Designing a minibinder against a WGR domain-containing protein

The surface covered by this binder combined an exposed strand edge, a hydrophobic patch and a loop bearing aspartates and a phenylalanine. It belonged to a WGR domain-containing protein from the Brucella/Ochrobactrum group, possibly a single domain of it. Every structure and effect described here came from computer prediction, and none was confirmed by experiment.

Target sequence: MTATILNISPARSGAGNVKAYFDVQLDSGLKLYRLRLTQGRNGYRVYGPRDQFGDTVTLPIALADQLAIIAKGAVANHGCS

Starting binder, 64 residues: SSPVDREIFESAIRYFRRLAEKTGKPFEELTSRVFSTVGPPEETQKKLRKEFAEIYKKVQKAKQ

The predicted pose of the binder on its target:
């Protein structure tokens, strides 16, 4: 499974445990917008887009883990593509 | 489409079906938000509409 970061923006202060928002394109061509990179006690996690009623999609665990690794690296290297 | 794509769309279908029940809005009105959230390219839209219809039928049958 591979995925390409399309956009990533560090979250501003006041976003709680959300560290960044990002868009990806999966190998299938499927695009997902405004995924959330969060940092908790057990490290980084990725969640689907959220609206006022909750998370609109649930990512499979293996995909979420891969996206957390990719997004963590992208945030750490912000300003470099 | 891939099993990963199917799982993502199944979760979205379940979420928007529950939202339609909660709000009283038609499911068709809410499904446009799936494409805004996911944002598929044109070629993928044709595949997703076909799979979306298949998944929707399965979710409705499983509810009963």
């Amino acid at each position: 499974m591979t995925a390409t970061i399309l956009n990533i923006s560090p979250a501003r202060s006041g976003a709680g445990n959300v560290k960044a928002y990002f868009d990806v394109q999966l190998d299938s061509g499927l695009k997902l917008y405004r995924l959330r990179l969060t940092q908790g006690r057990n490290g980084y996690r990725v969640y689907g887009p959220r609206d006022q009623f909750g998370d609109t999609v649930t990512l499979p665990i293996a995909l979420a883990d891969q996206l957390a690794i990719i997004a963590k690296g992208a945030v750490a290297n912000h300003g470099c593509s | 489409s891939s099993p990963v794509d199917r799982e993502i769309f199944e979760s979205a279908i379940r979420y928007f079906r529950r939202l339609a029940e909660k709000t009283g809005k038609p499911f068709e009105e809410l499904t446009s938000r799936v494409f805004s959230t996911v944002g598929p390219p044109e070629e993928t839209q044709k595949k997703l509409r076909k799979e979306f219809a298949e998944i929707y039928k399965k979710v409705q049958k499983a509810k009963q």

In the starting model, the binder's first helix laid I8 against target L32, V57 and P60, and Y15 against the loop around target D51. Its second helix and the following loop ran alongside target G29 to Y33. Each mutant was made from the best binder so far, which we will call the reference.

1. The mutant I8W, S11L, V38K showed a predicted loss in affinity, and it could not be placed reliably on the target. In the reference, binder I8 and V38 had shared the hydrophobic patch, while S11 hydrogen-bonded to the backbone of target T58. Added bulk, a lost hydrogen bond or a charge among leucines could each have been responsible.

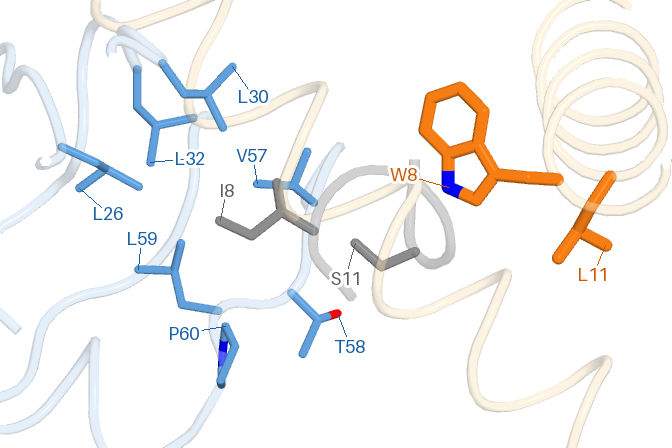
I8W and S11L are overlaid on the earlier pose near target L32, V57, T58 and P60, with old side chains gray, new ones orange and target residues blue. The close-ups each come from a single predicted structure, whose polar contacts are dashed; only those that persist from model to model count as bonds in the text.

2. Introduced together, Y15M, L19M and L48E were a setback for predicted binding. Binder Y15 had hydrogen-bonded to target D51, L19 had rested on target F53, and L48, in the third helix, had grazed target L30. Methionine cannot replace tyrosine's hydroxyl, but without a trustworthy model of the complex, that explanation remained a guess.

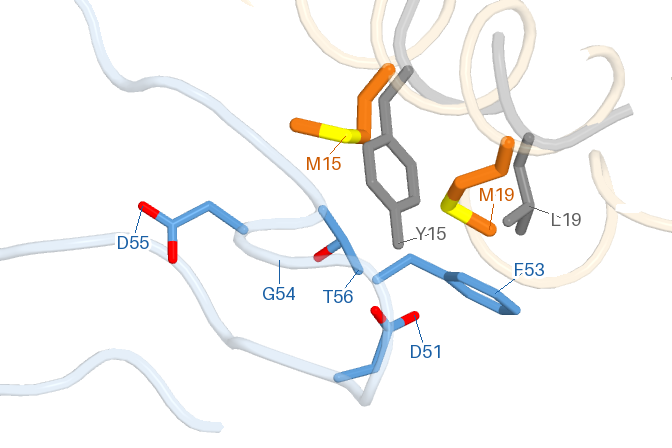
Y15M and L19M are shown with target D51, F53 and T56.

3. Computed affinity after T37I stood about level with that of the reference. At the end of the second helix, this residue kept its backbone hydrogen bond to target Y33 and its contact with target P49. Isoleucine also reached target T56 as binder F16 lost it, perhaps an even trade. The starting design remained the reference.

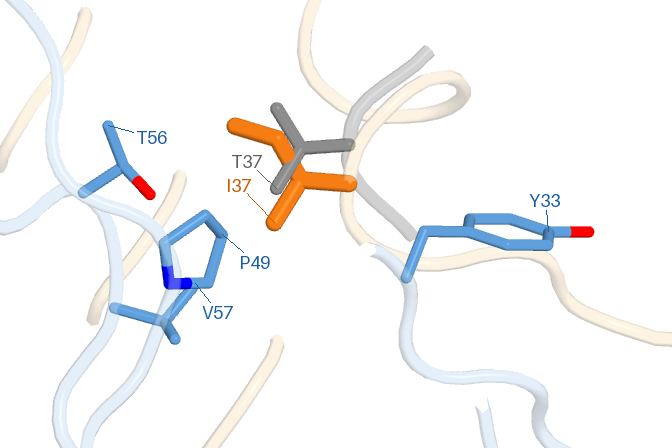
T37I is shown with target Y33, P49, T56 and V57.

4. The combination V4Q, Y15I and K22Y lost affinity in the prediction, and its position on the target was uncertain. These first-helix sites had met target M1, the D51 loop and, faintly, F53. Once more the hydrogen bond donor at binder position 15 was gone, although its share of the loss could not be separated out.

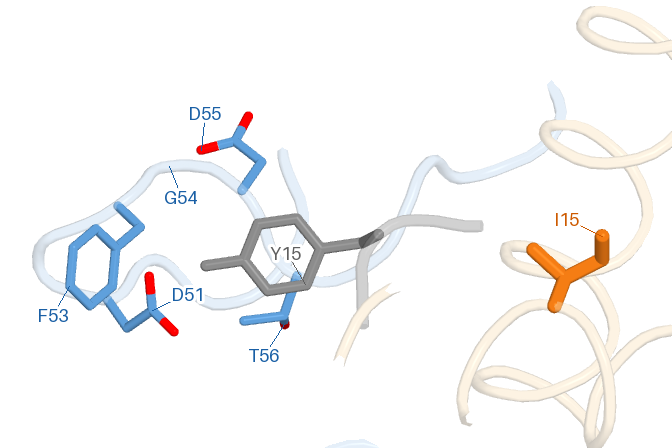
Y15I is overlaid on the earlier pose beside target D51, F53 and T56.

5. Together, T37I, G39E and T44S were a large improvement for predicted binding. Binder G39, in the loop, had only brushed target K31 and Y33. Glutamate lay against both, making a backbone-to-backbone hydrogen bond with K31 and another hydrogen bond to Y33. Since T37I alone had been neutral and binder position 44 made no lasting contact, G39E was the likeliest contributor, though it was never tested alone. All three mutations were carried forward.

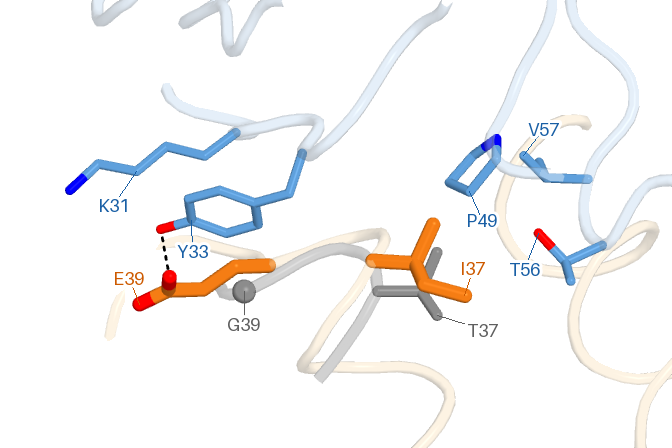
T37I and G39E are shown with target K31, Y33, P49 and T56.

6. After E7F, I8S and A12Y, modelled affinity roughly matched that of the reference, which was retained. Serine gave up binder I8's contacts with target L32, L59 and P60. Meanwhile, the new phenylalanine covered target T58, L59 and P60, and the tyrosine reached target L30. The two rings may have made up for the hydrophobic contact lost between them.

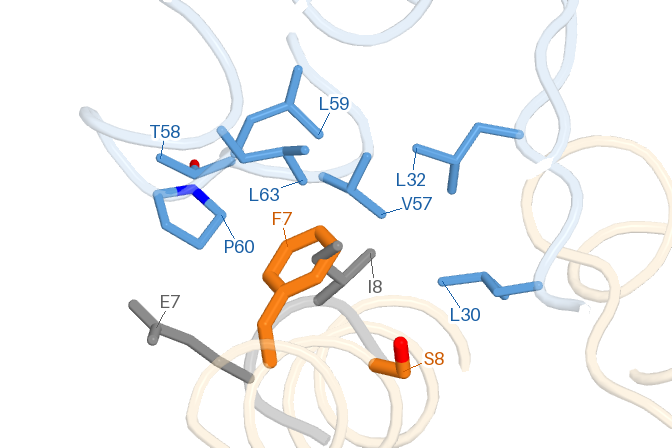
I8S and E7F are shown with target L30, L32, T58, L59 and P60.

7. The mutant I8M, I37V, P41M gave essentially no change in predicted affinity and was not kept. Binder M8 added contacts with target V57 and L63, V37 preserved the backbone bond to target Y33, and M41 met target G29 as proline had. Touching more of the hydrophobic patch did not, in this combination, make a better design.

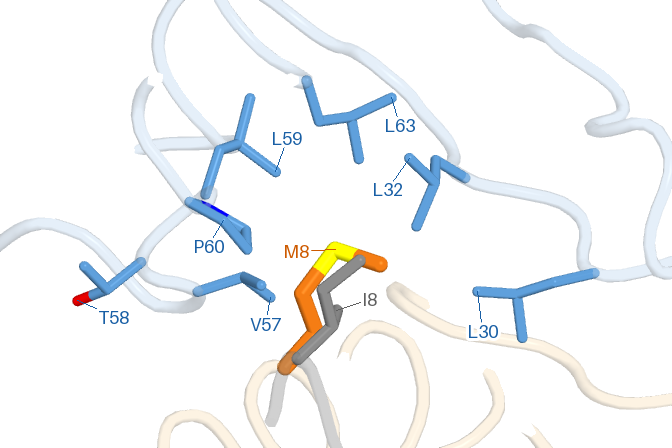
I8M is shown with target L32, V57, L59, P60 and L63.

8. As a set, S11T, L19I and E39Q were neutral for computed binding, so the reference stayed. Threonine kept the hydrogen bond to the backbone of target T58, isoleucine still met target F53, and glutamine preserved the bonds to target K31 and Y33. This suggested that hydrogen bonding at binder position 39 mattered more than negative charge.

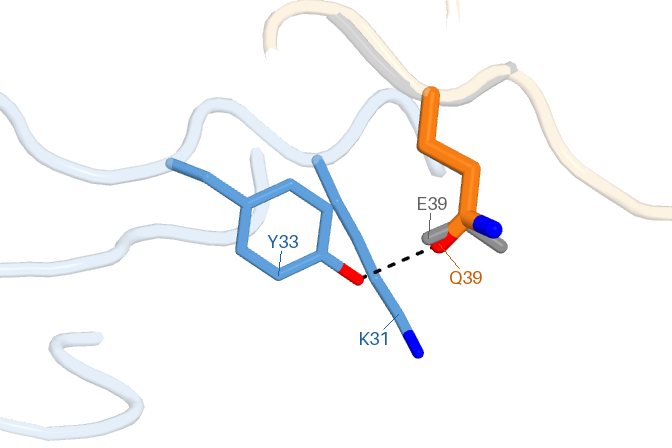
E39Q is shown with target K31 and Y33.

9. Expected affinity after E7H, I37E and E39K fell below that of the reference. Both backbone bonds survived, but binder position 37 lost contact with target T56, and position 39 lost its hydrogen bond to target Y33. Histidine settled against target P60 as binder I8 left it. Placing a lysine beside target K31, or a carboxylate against target P49, may also have been unfavorable.

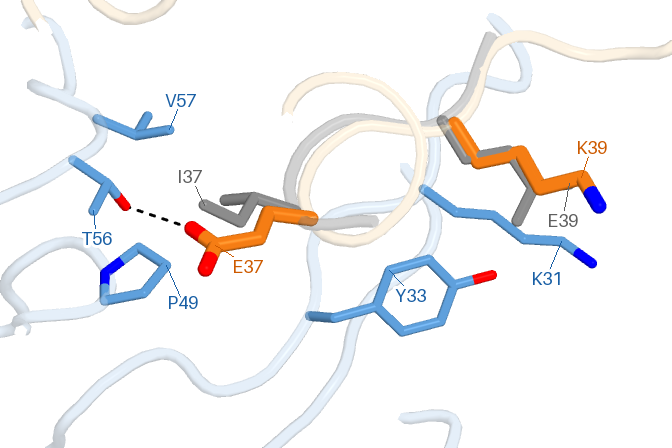
I37E and E39K are shown with target K31, Y33, P49 and T56.

10. With S36V, E39Y and P41L came a large predicted loss in affinity, and no dependable bound arrangement emerged. All three lay in the binder segment that followed target G29 to Y33. Replacing glutamate may have disturbed its hydrogen bonds, and removing proline may have loosened the loop, although methionine had been tolerated at position 41.

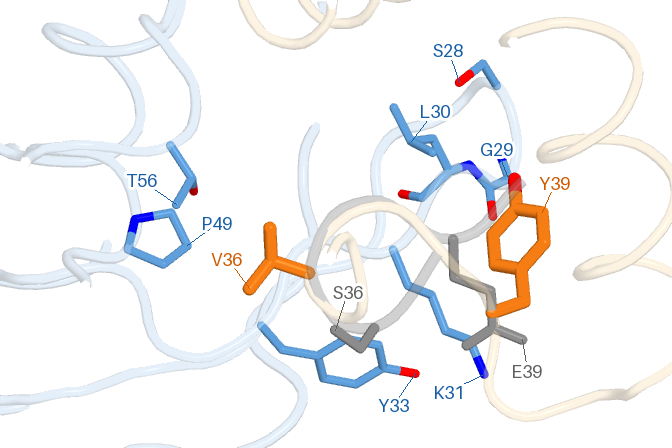
E39Y and S36V are shown with target G29, L30, K31 and Y33.

11. Introducing D5E, I8M and I37N was a major setback for modelled binding. Binder E5 kept the hydrogen bond to target S28, M8 spread across the patch as before, and binder R33 even gained a salt bridge to target D51. Asparagine held the backbone bond but lost target T56. The contacts hardly explained so large a drop, though the loss of a beta-branched side chain at position 37 was one suspect.

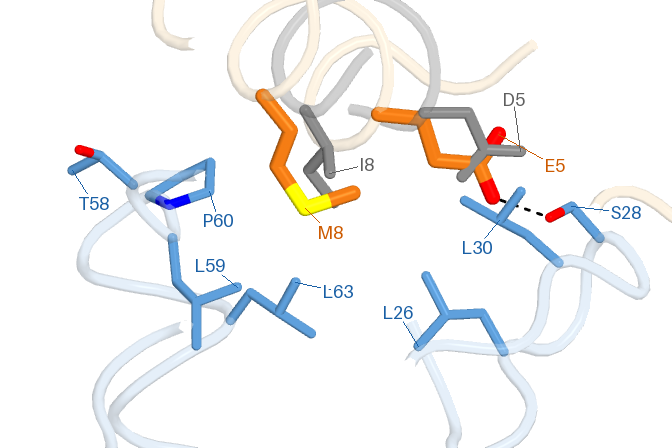
I8M and D5E are shown with target L26, S28, L30, P60 and L63.

12. After D5E, F9L and Y15R, predicted affinity rose above that of the reference. Arginine replaced tyrosine's hydrogen bond to target D51 with a salt bridge, and binder R18 gained a hydrogen bond to the backbone of target D55. Binder E5 only skimmed target S28 and L30, while L9 lost steady contact altogether. A positive charge facing the acidic loop was therefore the most plausible benefit, though not an isolated one. This triple mutant became the reference.

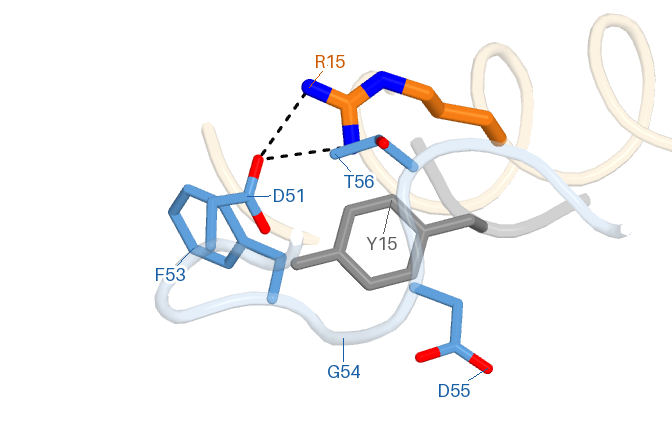
Y15R is shown with target D51, F53, D55 and T56.

13. The mutant I8Y, R15N, I37Q suffered a large loss in computed affinity. Short, neutral asparagine made no salt bridge to target D51, and binder R18 lost its bond to target D55. Tyrosine exchanged target L30 and L63 for V57 and L59, while glutamine let go of target V57. With all the main contact areas altered, no single mutation could be blamed.

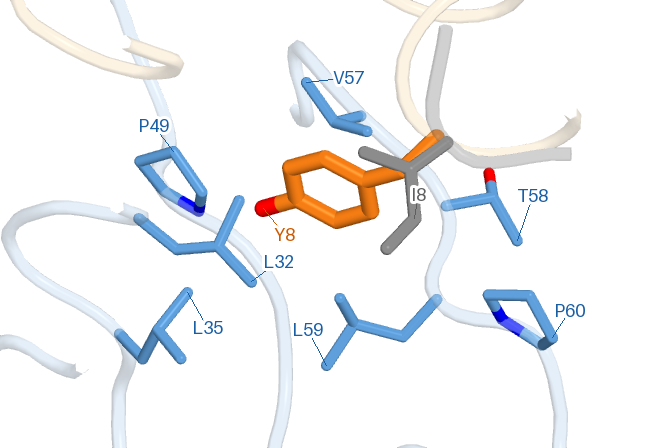
I8Y is shown with target L32, V57, L59 and P60.

14. Combined, R18P, F35W and V38A set predicted binding back. Proline gave up arginine's contacts with target F53 and D55, and may have distorted the first helix. Alanine made only glancing contacts where valine had nestled against target L32 and V57. Tryptophan, like the phenylalanine before it, scarcely reached target Y33.

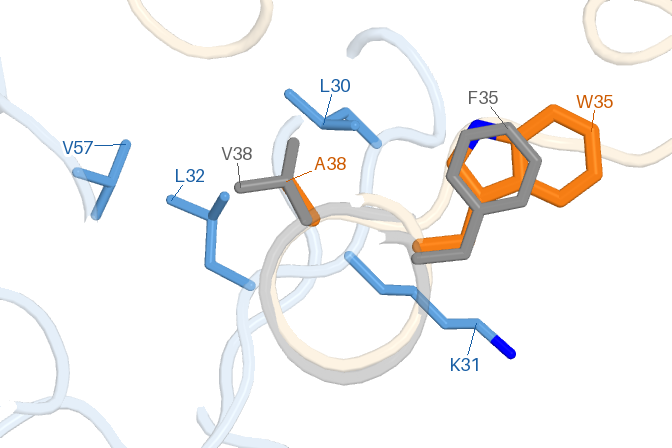
V38A and F35W are shown with target L30, K31, L32 and V57.

15. Modelled affinity after P40E alone stood far below that of the reference, and the binder had no convincing placement. This loop proline had made only slight contact with target L30, so contacts did not account for the effect. Its rigid ring may have held the neighboring backbone in shape for pairing, or glutamate may have been unwelcome beside the leucine.

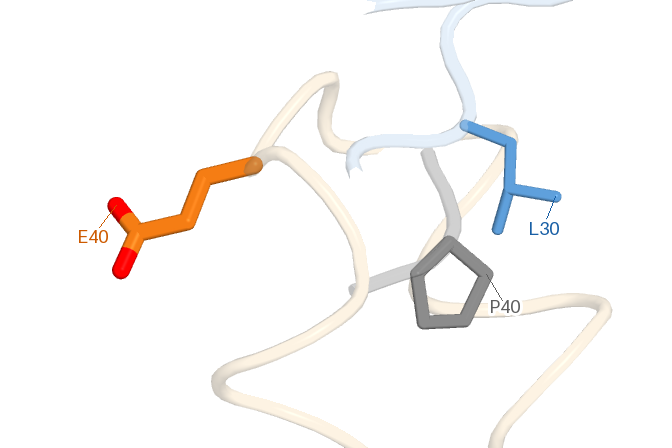
P40E is overlaid on the earlier pose next to target L30.

16. For V4I, I8M and L19E, the prediction was a loss in affinity. Glutamate replaced a hydrophobic contact on target F53 with a negative charge near target D51, a likely repulsion, and binder R18 lost its bond to target D55. Binder I4 kept target P60 but lost M1 and L63, while the methionine again spanned the patch.

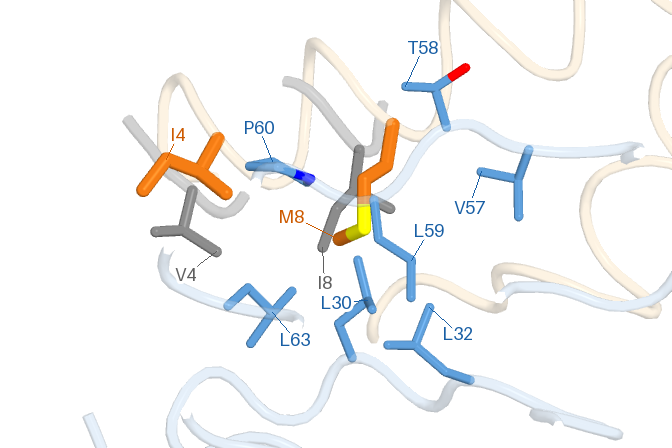
I8M and V4I are shown with target L32, V57, L59, P60 and L63.

17. On its own, V4A was a large improvement for predicted binding, and it was kept. Near the start of the first helix, valine had touched target M1, P60 and L63, whereas alanine touched only P60. Farther away, binder I37 gained contact with target R34, and binder P40 with target L30. The smaller side chain may have let the whole binder seat itself better.

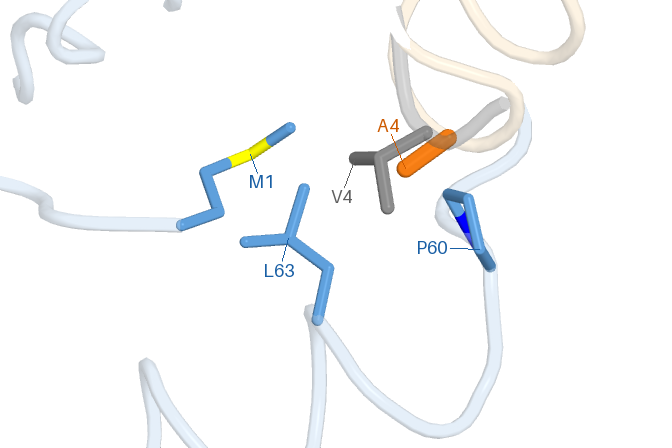
V4A is shown with target M1, P60 and L63.

That last mutant was the best design overall, carrying V4A, D5E, F9L, Y15R, T37I, G39E and T44S. Its interface was modelled with confidence, and its predicted binding was far better than that of the start.

Final binder: SSPAEREILESAIRRFRRLAEKTGKPFEELTSRVFSIVEPPEESQKKLRKEFAEIYKKVQKAKQ

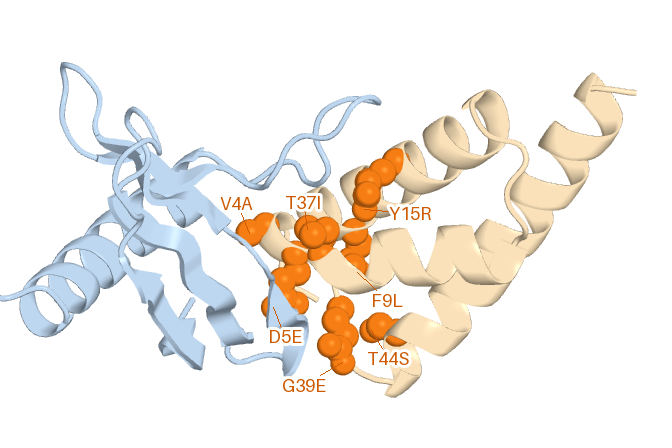
The final complex is shown with the target pale blue, the binder pale orange and side chains that differ from the start as orange spheres.

So what did this target want from a binder? Along the strand edge, the predictions favored backbone pairing from binder positions 37 and 39 to target Y33 and K31. That went with a beta-branched residue at 37, valine at 38, glutamate or glutamine at 39, and proline at 40. At the acidic loop, they favored arginines at binder positions 15 and 18, with leucine or isoleucine at 19 against target F53. Near the hydrophobic patch, they favored a small alanine at binder position 4, with isoleucine sufficient at 8 and a small hydroxyl side chain at 11 for the backbone of target T58.

The clearest thing to avoid was glutamate in place of binder P40. The other warnings came from combined mutations and were less certain: large aromatics at 8, loss of a long hydrogen bond donor at 15, proline at 18, an acid at 19, glutamate or an amide at 37, and lysine or tyrosine at 39.